# Side-chain swaps in a minibinder against a lipocalin/cytosolic fatty-acid binding domain-containing protein

Target, from Obtectomera: MAYLGKQYKYVRSENFEEFVNSCGLSEEQAKGYINFKPCQKLMKDGDRYVYTTTSDQWNRELVFKSGVEFDERIGDFDSKTVITVDGNVMTQVQKFDDGKVITFKREFNGNDLVVTITNSSWDGVAKRFYKV

Starting binder: SEREEEIRSLQRMLQRQKDKKRELEERLEEHRRRVAESGDDENAEENELYEFMIKNFIRRADTNINVLRDMIEEVRQ

Folding the sequences together gives this model.
Amino acid sequence: MAYLGKQYKYVRSENFEEFVNSCGLSEEQAKGYINFKPCQKLMKDGDRYVYTTTSDQWNRELVFKSGVEFDERIGDFDSKTVITVDGNVMTQVQKFDDGKVITFKREFNGNDLVVTITNSSWDGVAKRFYKV
Amino acid sequence: SEREEEIRSLQRMLQRQKDKKRELEERLEEHRRRVAESGDDENAEENELYEFMIKNFIRRADTNINVLRDMIEEVRQ
């Protein structure tokens, strides 16, 4: 998988502010997510993955096995999360207690990364674009 | 062995997440102290956002700690 270990830098978004506003966050929390534009990197170690997001002030990791559900703590919320890596596509599904489902589909196409985001309580689609 | 090396690698990652959590908790305490001492309401939004970001990253470290402990137990079983 040629995309492993590459650092994808933020380029732009489409409808991301609308997505964040669909999540029922406070105004300040929404600002935090909207303004968070870290680089992304996916590493593999055996059957385990490390997904890293990095900015000047923050370095955050997420460790997972493909297809294995875990409890993910996201801001003030908890989700039952499954992340599946299949070829060049990494799909993260977050299921919340209120029945809401948020999906991040990350497509690694050479030096380009496109993240497509949906929320079951919102009828739009958001995208974020990154490149090496 | 490969199994012992795998456990040691996971343990190093686990310790790194525990250390990161501790560092973030110290940053949160220091931030709260600075805000309480300043009484500066002009920066209230920025202070709230910074606290939210620190708390978010503490919770990410907690996620990783739990996942890594489960992975270590799986390898040991």

The binder's second helix made most of the starting contacts. It ran from a helical region of the target (E28 to Y33), past F36 and W58, to the strand and loop residues R60 to K65 and F70 to D78. The first helix reached target R48, W58, E61 and V63. All structures and binding effects described here were computed, and none was measured. Each mutant carried one swap in the binder and was compared with the running best.

## R60Y

R60Y was predicted to improve binding and became the running best. The binder's arginine had formed a salt bridge with target E72, but also lay against the target's own R60. Tyrosine gave up the bridge and kept contact with target R60, while binder N56 gained a hydrogen bond to the target G75 backbone. Relief of the repulsion between arginines probably outweighed the lost bridge.

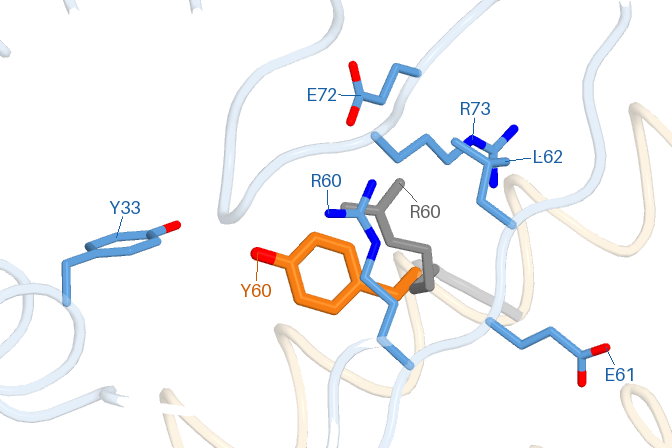
R60Y near target R60, E61, L62 and E72, with the old side chain gray, the new one orange and target residues blue. These views use one predicted model apiece and draw its polar contacts as dashes; some don't hold up in repeat predictions, and the text doesn't count them.

## M53I

The M53I mutant ranked lower. Methionine had touched target G32 and W58, whereas isoleucine reached only W58. A long, flexible side chain may span this gap better than a shorter, branched one.

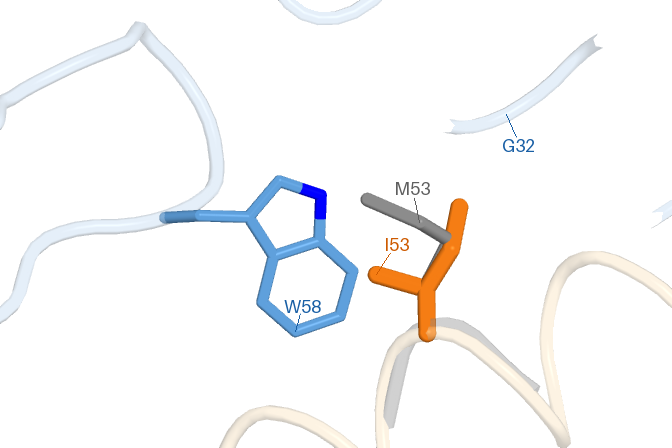
M53I with target G32 and W58.

## L49V

L49V ranked higher and joined R60Y in the running best. Leucine had only grazed target E28 and G32, while valine sat against E28 and K31. Binder E45 also regained a salt bridge with target K31 that had been lost with R60Y. The smaller side chain may have let the helices settle together more closely.

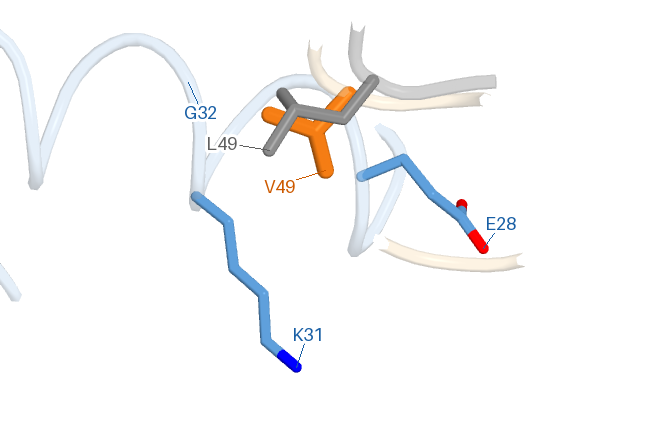
L49V beside target E28, K31 and G32.

## I54F

I54F was predicted to impair binding. Both side chains touched target W58, but with phenylalanine present, binder R27 and Y50 lost their contacts with that tryptophan. The added bulk probably crowded these neighbors away.

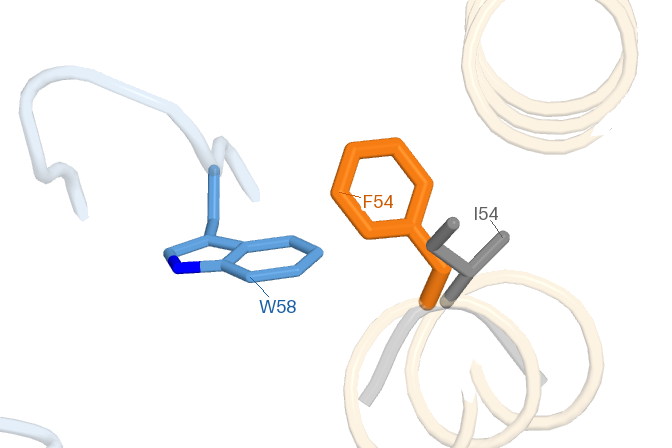
I54F next to target W58.

## E23A

E23A left the ranking about the same and was not kept. Neither glutamate nor alanine at this first-helix position made lasting contact with the target, which probably explained the indifference.

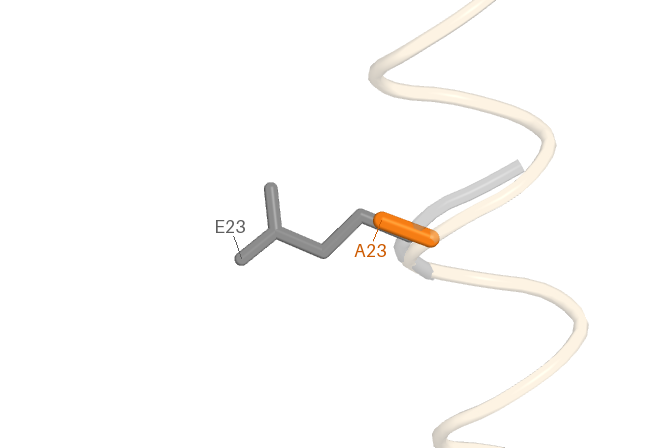
E23A, with no target residue near enough to be drawn.

## E45R

Reversing a charge with E45R made little predicted difference, and glutamate stayed. It had paired with target K31 while lying near the negative E27; arginine paired with target E28 instead. This patch offered partners for either charge, so one salt bridge may simply have replaced another.

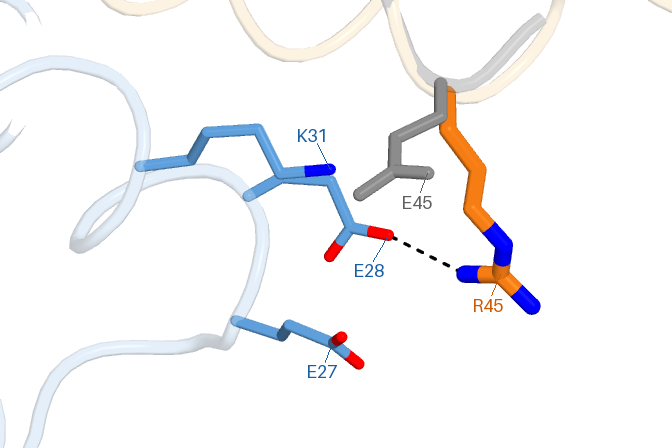
E45R among target E27, E28 and K31.

## L68F

L68F ranked below the running best. Phenylalanine touched target V63 as leucine had, but binder N64 lost its hydrogen bond to the V63 backbone and its contact with target L62. The larger ring may have pushed the helix off this strand.

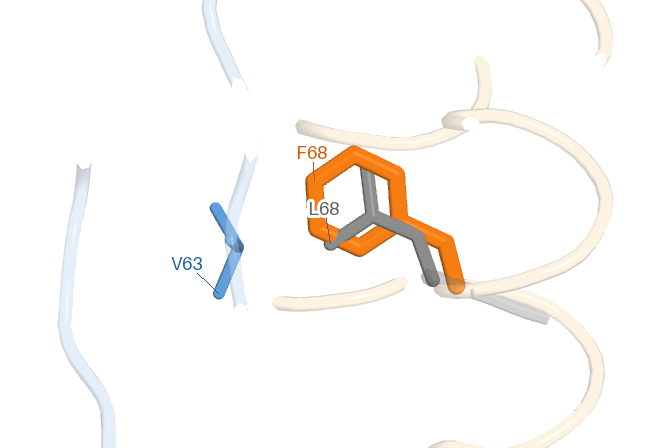
L68F beside target V63.

## R59W

Predicted binding weakened with R59W. Arginine had formed a salt bridge with target D78 and hydrogen bonds to the backbone of target G75 and F77. Tryptophan retained only contact with target R73, and binder D62 lost its salt bridge to that residue. The arginine's polar network thus appeared to be worth more than the cost of its positive charge near R73.

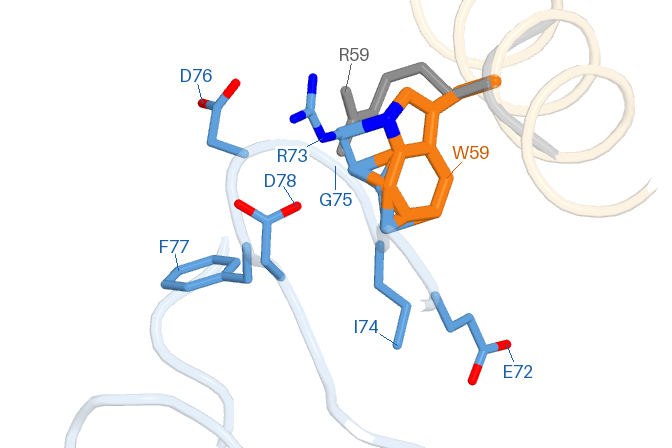
R59W with target residues E72 to D78.

## R27Q

The R27Q mutant ranked about level with the running best and was set aside. Arginine had donated a hydrogen bond to the target Q57 backbone and rested on W58, which glutamine only brushed. These first-helix contacts seemed to contribute little.

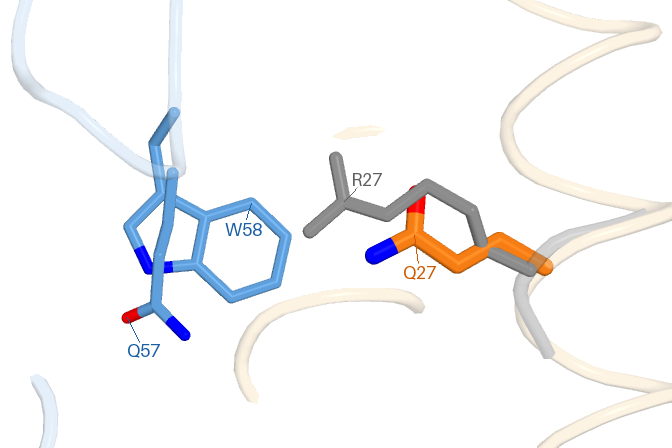
R27Q near target Q57 and W58.

## M71Y

M71Y brought no clear change in rank, so methionine remained. Tyrosine preserved its contacts with target R48, V63 and F64, reached K65, and added hydrogen bonds to the V63 and K65 backbone. The contacts did not explain why these additions brought no gain.

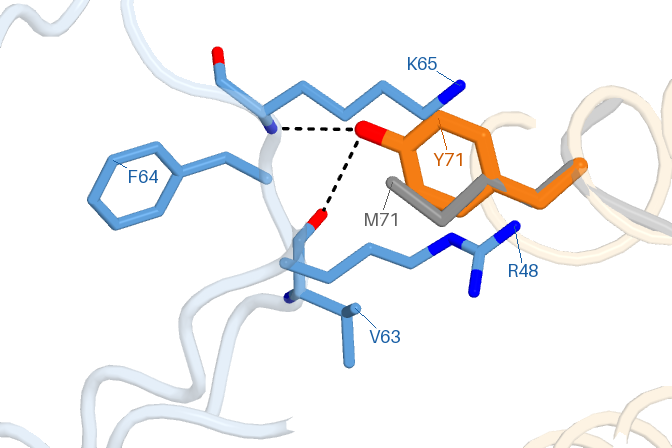
M71Y with target R48, V63, F64 and K65.

## T63I

T63I ranked far lower. Threonine had touched target F70 and E72 and formed a hydrogen bond with the R73 backbone. Isoleucine, which is larger and has no hydroxyl, kept only the E72 contact. Binder N56 and R59 also lost hydrogen bonds to the backbone of target G75 and F77, respectively. The small polar residue probably anchored the helix along this whole segment.

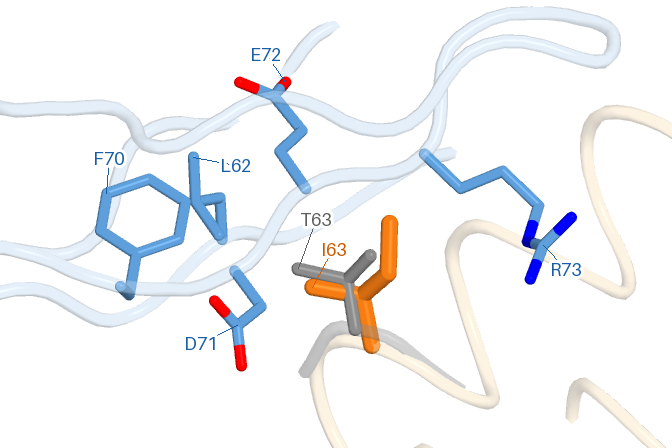
T63I near target L62 and F70 to R73.

## M71L

Predicted binding was essentially unchanged by M71L, which was not adopted. Leucine kept methionine's contacts with target R48 and V63 and exchanged F64 for K65. As with tyrosine, the position appeared to accommodate a different shape.

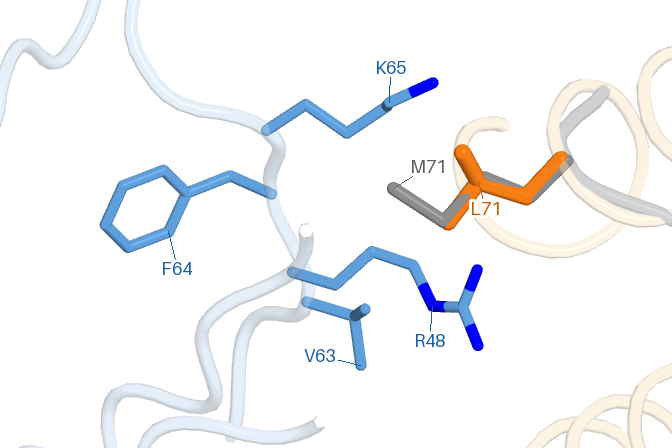
M71L alongside target R48, V63, F64 and K65.

## F52E

F52E ranked much like the running best, and phenylalanine was retained. The ring had lain against target Q29, Y33 and G75, whereas glutamate touched E28 and Q29. Binder N56 lost its hydrogen bond to the target G75 backbone, and binder R59 its links to target F77 and D78. The contacts left the lack of a penalty unexplained.

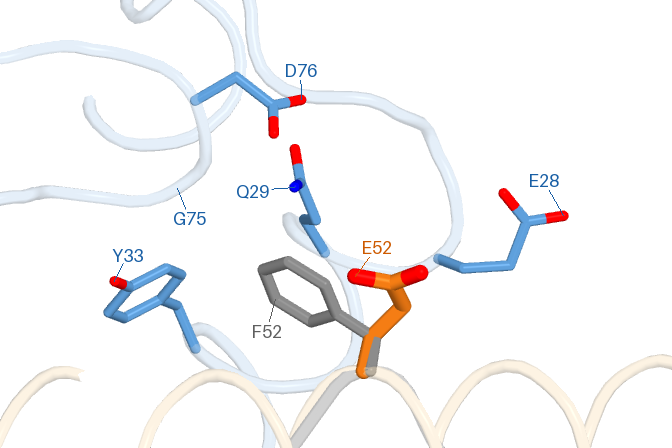
F52E with target E28, Q29, Y33, G75 and D76.

## I54A

Trimming the side chain with I54A had little effect on rank, and the swap was dropped. Alanine still touched target W58, and binder L24 now reached it too. Together with I54F, this suggested that the position tolerated losing bulk better than gaining it.

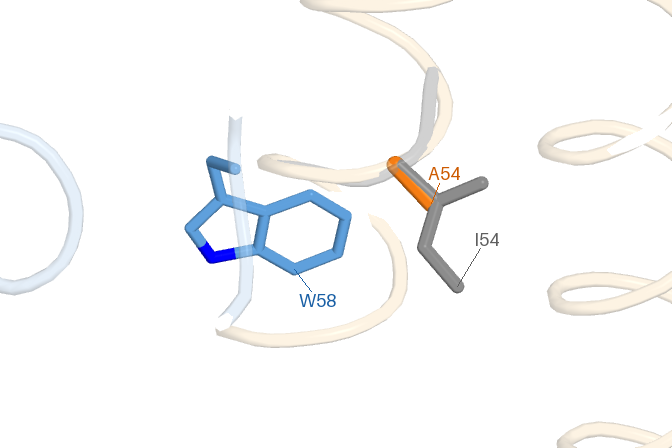
I54A next to target W58.

## M71I

M71I was roughly neutral in the predictions and was not carried forward. Isoleucine kept contact with target R48 but lost methionine's contacts with V63 and F64. Since tyrosine and leucine had also changed little, the exact fit here seemed unimportant.

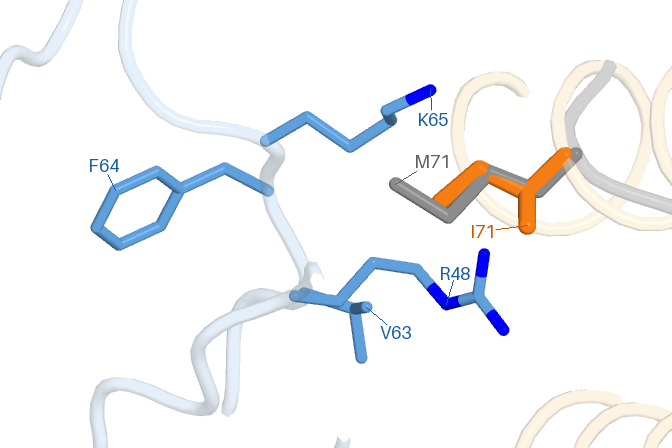
M71I near target R48, V63, F64 and K65.

## E45Q

The E45Q mutant ranked on a par with the running best, which stayed as it was. Glutamine replaced the salt bridge to target K31 with a hydrogen bond and removed the like-charge pairing with target E27. These effects may have canceled; negative, positive and neutral side chains all fared alike here.

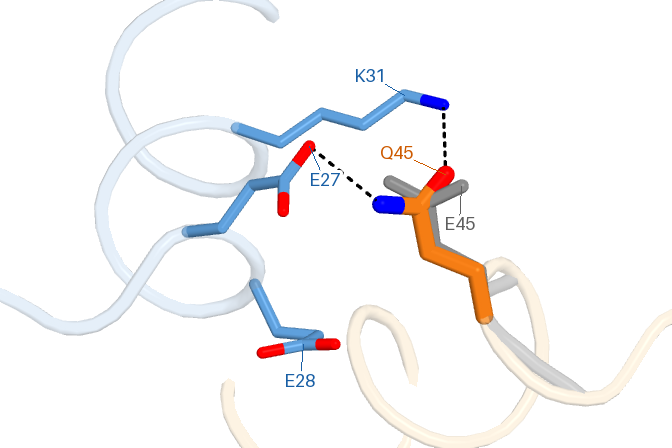
E45Q among target E27, E28 and K31.

## F52M

F52M was predicted to impair binding. Methionine kept contact with target Q29 but not Y33 or G75. Binder N56 lost its hydrogen bonds to target Y33 and the G75 backbone, although binder R59 gained a salt bridge with target D76. Loss of the ring alone could not account for the drop, because F52E had been tolerated. That mutant had preserved the bond between N56 and Y33, which may have made the difference.

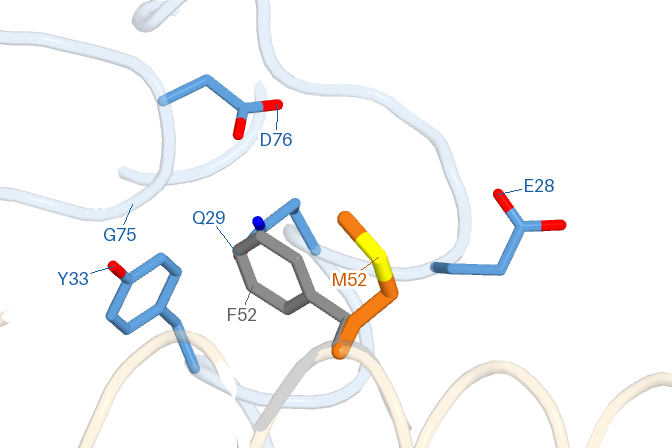
F52M with target E28, Q29, Y33, G75 and D76.

## The final design and what the predictions favored

The best design overall combined R60Y and L49V. It ranked far higher than the starting binder, and its interface was predicted with confidence.

Final binder: SEREEEIRSLQRMLQRQKDKKRELEERLEEHRRRVAESGDDENAEENEVYEFMIKNFIRYADTNINVLRDMIEEVRQ

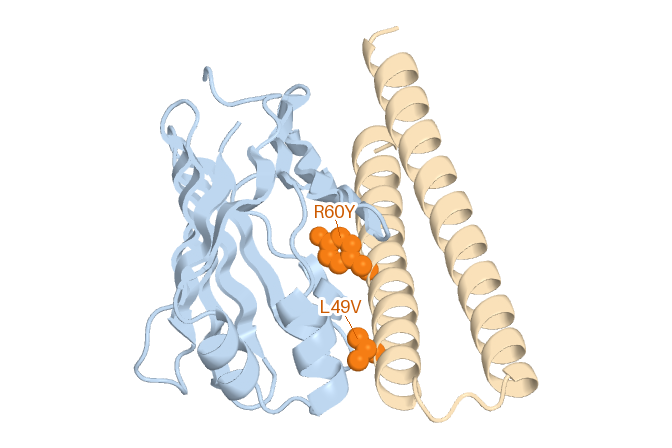
The final complex, with the target pale blue, the binder pale orange and the side chains changed by R60Y and L49V as orange spheres.

The predictions favored a second helix held against target R73 to D78 by polar contacts. Binder T63 supplied a small hydrogen-bonding side chain at the target R73 backbone, and binder R59 a long, positive one reaching target G75, F77 and D78. Binder N56 linked target Y33 and G75, although it was never swapped itself. Facing target R60, binder position 60 did better with an uncharged aromatic residue than with arginine.

Toward the target's helical region and W58, the preferred binder residues were a compact valine at 49 and a flexible methionine at 53. Phenylalanine or glutamate served at 52, while methionine ranked lower. Binder positions 23, 27, 45 and 71 tolerated every swap tried. The predictions argued against aromatic bulk at binder positions 54 and 68, against tryptophan at 59 and, most strongly, against replacing the threonine at 63 with a larger, nonpolar isoleucine.